# Mutating a nanobody against a Leptospira nucleotidyltransferase domain protein

The nanobody covered a mixed surface on its target, a nucleotidyltransferase domain protein from Leptospira wolbachii: a helix rich in aromatic side chains, a strand bearing aspartates, and neighbouring loops. All structures and outcomes here were computed predictions, untested by experiment.

Target sequence: MAGLFFFQNRDVLKMIQNEIKEKLRQIAKSHEKDGLEIIGYFGSFATNSENNKSDLDVLFRTTKIAADKYPGWKIFNLYEEVRKELEEEFKLKVDLADIDALTEIGKKYIIPSVVYV

Starting nanobody: QVQLVESGGGSVQAGGSLRLSCAASGSVPIPSVTGWYRQAPGKQRELVAAINSGGFANYADFVKGRFTISRDNAKNTVYLQMNSLKPEDTAVYYCKAATLERGLRGGFPDYWGQGTQVTVSS

Numbering is sequential along each chain and follows no antibody scheme. Every mutation was in the binder, and each candidate was compared with the parent sequence, meaning the best design up to that point.

## I30P/F56V

The I30P/F56V candidate was predicted to bind worse. In CDR1, proline kept isoleucine's contact with target A101 and added L102 and T103. In CDR2, phenylalanine had rested against target T63, K64 and A67, and the smaller valine lost T63. That loss may have outweighed the gains.

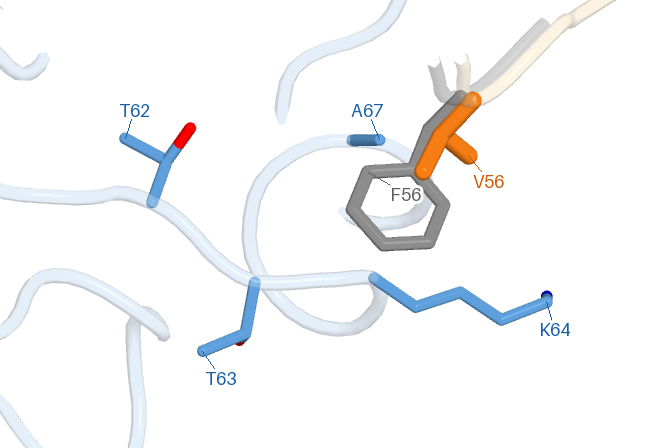
F56V beside target T62, T63, K64 and A67, with the old side chain gray, the new one orange and target residues blue. Here and below, any dashes link polar atoms that lie close in one sampled model; the text counts only contacts that most of the models share.

## V33F/G54S

With V33F/G54S, the modelled binder held on far less tightly. Binder V33 had nestled against target G72, W73 and F76, while binder G54 grazed target D100. The candidate could not be placed reliably, so crowding by the larger side chains was only a possible explanation.

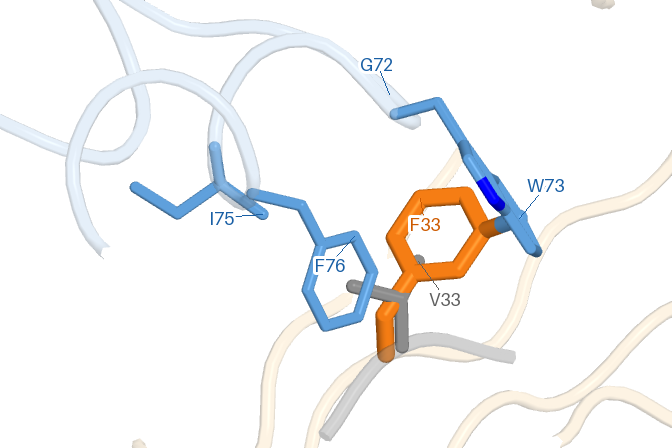
V33F beside target G72, W73, I75 and F76.

## G35S/D110N

The prediction for G35S/D110N was greatly impaired binding. Binder position 35 only brushed target W73 before and after. In CDR3, D110 had hydrogen-bonded to that tryptophan, whereas asparagine merely lay against it, perhaps because a neutral amide is a weaker acceptor. Binder Y37 gained a hydrogen bond to the same tryptophan, but binder V33 lost contact with it, and binder R105 approached the like-charged target K93.

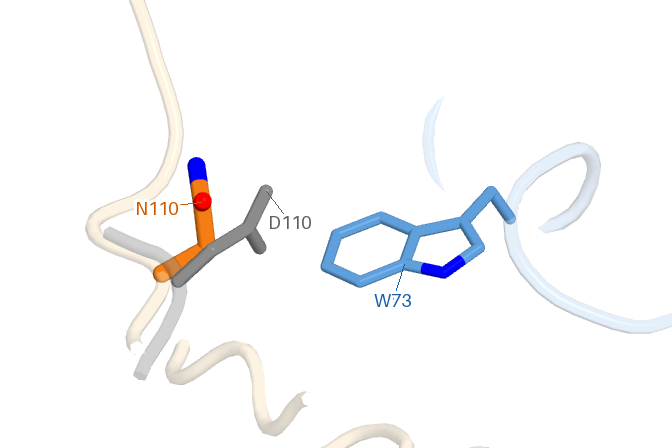
D110N beside target W73.

## V33H/F56Q

Predicted affinity fell after V33H/F56Q. Histidine kept valine's contacts with target W73 and F76 and hydrogen-bonded to the G72 backbone. Glutamine retained only target K64 of phenylalanine's three partners, and packing shifted elsewhere. Polar side chains may have been poor substitutes at these two hydrophobic positions.

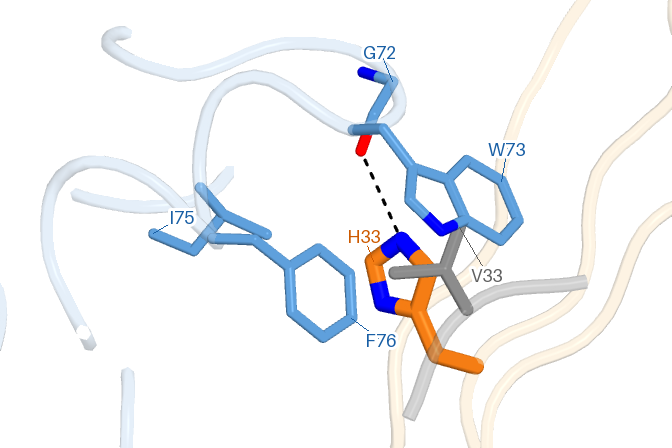
V33H beside target G72, W73, I75 and F76.

## G35K/F56H

The expected effect of G35K/F56H on affinity was severely detrimental, and no dependable binding arrangement emerged. Lysine put a long, charged chain where glycine had skimmed target W73, while histidine replaced the ring covering target T63, K64 and A67. Either could have been responsible.

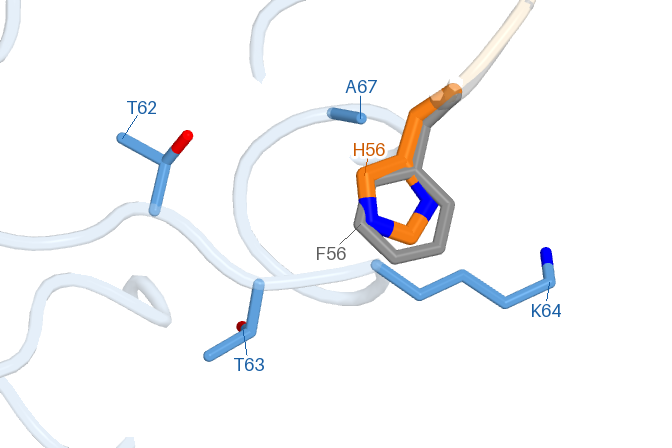
F56H, overlaid on the parent's pose, beside target T62, T63, K64 and A67.

## I30P/T99E

I30P/T99E was probably neutral for predicted binding. Proline preserved the contact with target A101, glutamate remained as marginal to target F76 as threonine had been, and binder P29 picked up target T103. Proline's tolerance here suggested that F56V had caused the earlier loss. The parent sequence stayed.

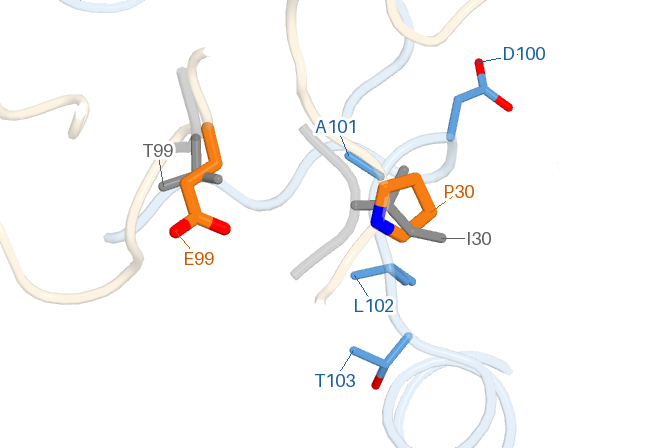
I30P/T99E with target D100, A101, L102 and T103.

## I30N/S53A

The I30N/S53A candidate was predicted to bind about the same and was not kept. Asparagine still touched target A101 and added a hydrogen bond to the L102 backbone. Alanine gave up serine's hydrogen bond to target D98 but stayed against D100 and A101. The lost bond was apparently either dispensable or offset by the new one.

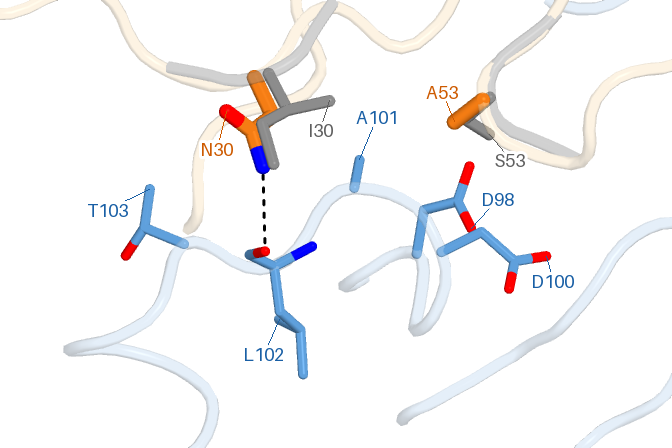
I30N/S53A with target D98, D100, A101, L102 and T103.

## V33M/L104G

With V33M/L104G, the modelled binder bound more tightly, and this became the parent sequence. Methionine met target G72, W73 and F76 as valine had, but its flexible, nonpolar chain may have fitted the rings better. Binder position 104 exchanged a faint contact with target R83 for one with D95. Binder S32 gained a hydrogen bond to target D98, and binder F108 reached target Y79 and E80. Neither mutation was tested alone.

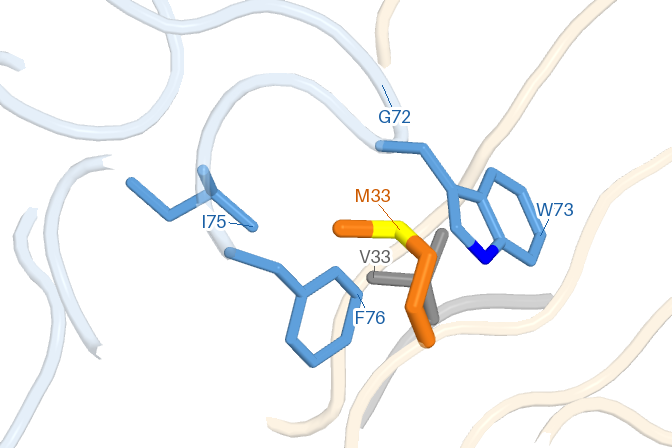
V33M beside target G72, W73, I75 and F76.

## I30W/G103H

The prediction for I30W/G103H was essentially unaltered binding, so the parent sequence stood. Tryptophan kept target A101, added a backbone hydrogen bond to it and reached T103. Histidine lost glycine's backbone hydrogen bond to target D95 and hardly engaged the surface. The changes may have cancelled, or both may have mattered little.

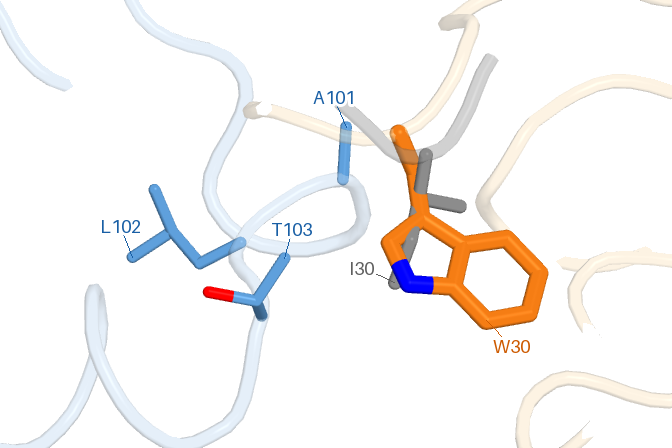
I30W beside target A101, L102 and T103.

## I30N/F108Y

Predicted affinity after I30N/F108Y was about unchanged. Asparagine again bonded to the backbone of target L102. Tyrosine kept phenylalanine's packing against target F76 and Y79 and turned the E80 contact into a hydrogen bond. Such bonds compete with water, which may explain why they added little. Neither mutation was retained.

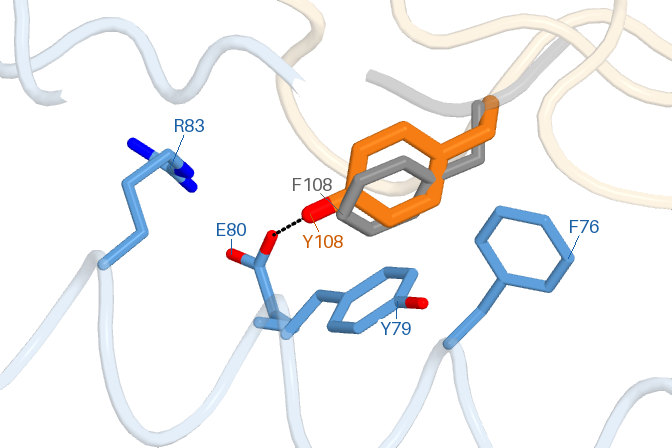
F108Y beside target F76, Y79, E80 and R83.

## M33P/N58A

The expected effect of M33P/N58A on affinity was strongly harmful, and the complex could not be modelled with confidence. Proline removed the methionine covering target G72, W73 and F76, and may have distorted CDR1. Alanine removed an asparagine that had touched target P71 and hydrogen-bonded to the A67 and G72 backbones. Their effects could not be separated.

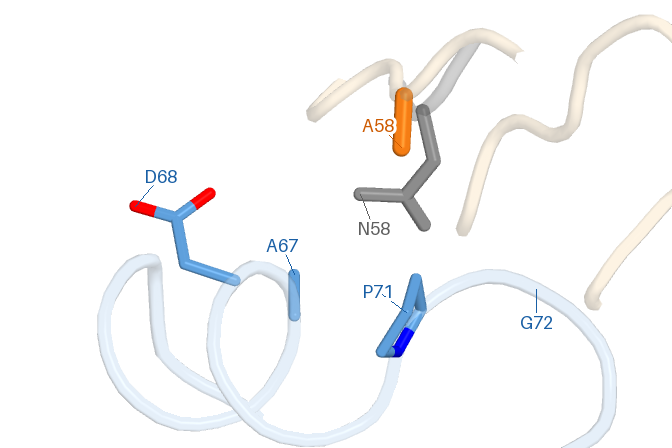
N58A, overlaid on the parent's pose, beside target A67, D68, P71 and G72.

## P29Y/S53A

P29Y/S53A was probably a better binder, by prediction, and became the parent sequence. Proline had scarcely reached target T103, whereas tyrosine lay against the nonpolar target residues A97, L102 and I110. The backbones of binder S27 and V28 gained hydrogen bonds to target T103.

Alanine again dropped the bond to target D98, and binder N58 lost its bond to target A67. Since S53A had appeared in a neutral pair, the broader CDR1 contact was a plausible explanation, although P29Y was never isolated.

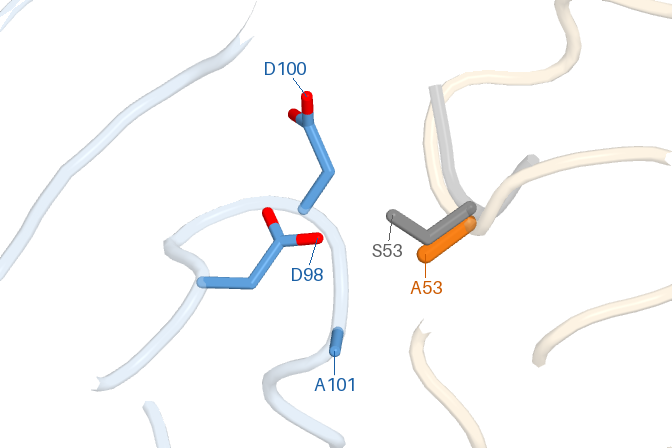
S53A beside target D98, D100 and A101.

## M33V/F108Y

The M33V/F108Y candidate was predicted to bind worse. Valine kept methionine's partners, while tyrosine hydrogen-bonded to target E80 but lost Y79 and R83. Binder S32 also lost its bond to target D98, and binder L100 left target L96. F108Y had been tolerated earlier, which hinted that methionine's length mattered, though the parent sequence had since changed.

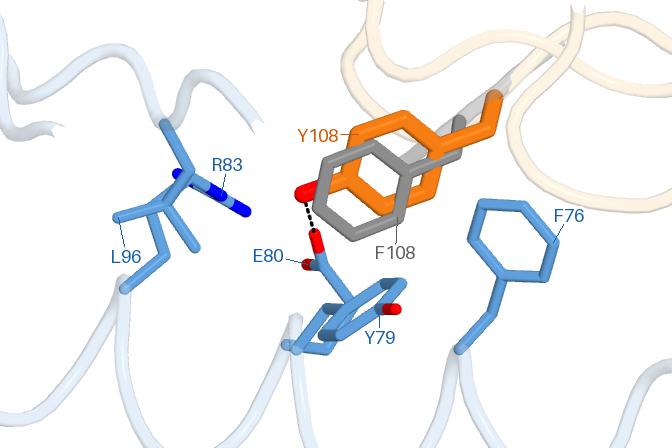
F108Y beside target F76, Y79, E80, R83 and L96.

## V28L/N52H

With V28L/N52H, the modelled binder bound about as tightly, and the pair was not kept. Leucine preserved the backbone bonds to target T103 and added I105 and G106. Histidine, replacing an asparagine with little contact, touched target T62 and hydrogen-bonded to Y79 and D98. These added contacts did not explain the flat result.

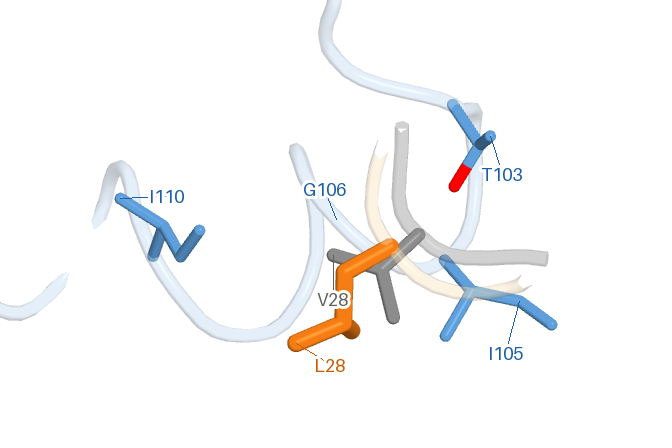
V28L beside target T103, I105, G106 and I110.

## N58Q/A97I

The prediction for N58Q/A97I was impaired binding. Glutamine kept target P71 and bonded to the A67 backbone, while binder position 97 stayed on the fringe of target W73. Binder G103 regained its bond to target D95, but binder Y29, L100 and F108 lost target I110, L96 and R83, respectively. The extra bulk may have shifted packing across the interface.

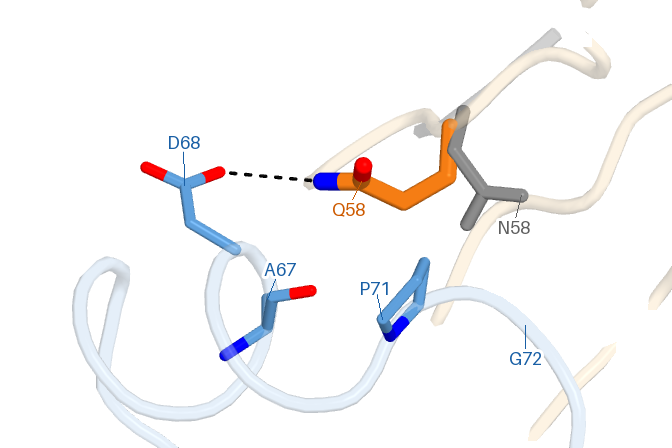
N58Q beside target A67, D68, P71 and G72.

## T34V/G104I

T34V/G104I was probably neutral for computed affinity and was not carried forward. Valine, like threonine, only grazed target W73, and binder position 104 had no stable partner before or after. Both seemed too peripheral for the added hydrophobicity to help.

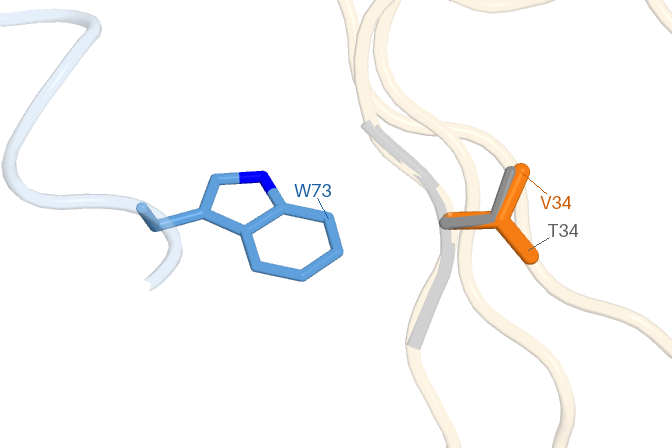
T34V beside target W73.

## The resulting design

The best design carried P29Y/V33M/S53A/L104G. It was predicted to bind better than the starting nanobody, with a confidently modelled interface.

Final sequence: QVQLVESGGGSVQAGGSLRLSCAASGSVYIPSMTGWYRQAPGKQRELVAAINAGGFANYADFVKGRFTISRDNAKNTVYLQMNSLKPEDTAVYYCKAATLERGGRGGFPDYWGQGTQVTVSS

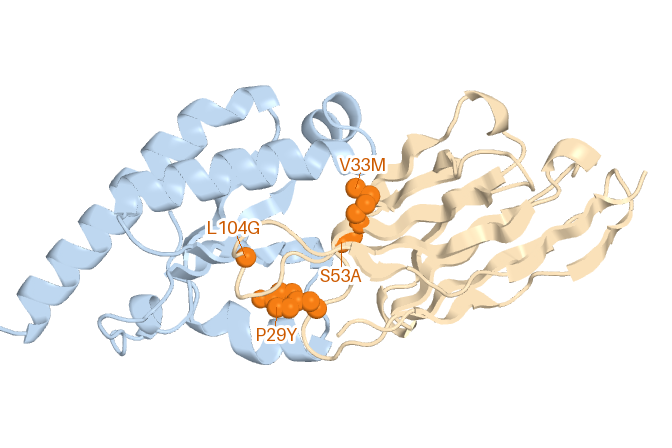
The final complex, with the target pale blue, the binder pale orange and side chains that differ from the start as orange spheres.

## What this target wants from a binder

The predictions favored nonpolar cover for the aromatic helix. Binder M33 and A98 met target W73 and F76, binder L100 and F108 covered target F76 and Y79, and binder Y37 and K96 flanked the tryptophan. They also favored keeping the binder's D110 as a hydrogen-bond acceptor, its aromatic F56 and its N58.

In CDR1, the preferred design placed aromatic Y29 against target A97, L102 and I110, supported by backbone bonds to target T103 and a bond from binder S32 to target D98. Binder position 30 accepted varied side chains, and alanine sufficed at 53.

The predictions disfavored candidates with phenylalanine, histidine or proline at binder position 33, serine or lysine at 35, or smaller or more polar residues at 56, although all these lessons came from paired mutations. Extra hydrogen bonds did not reliably improve predicted binding.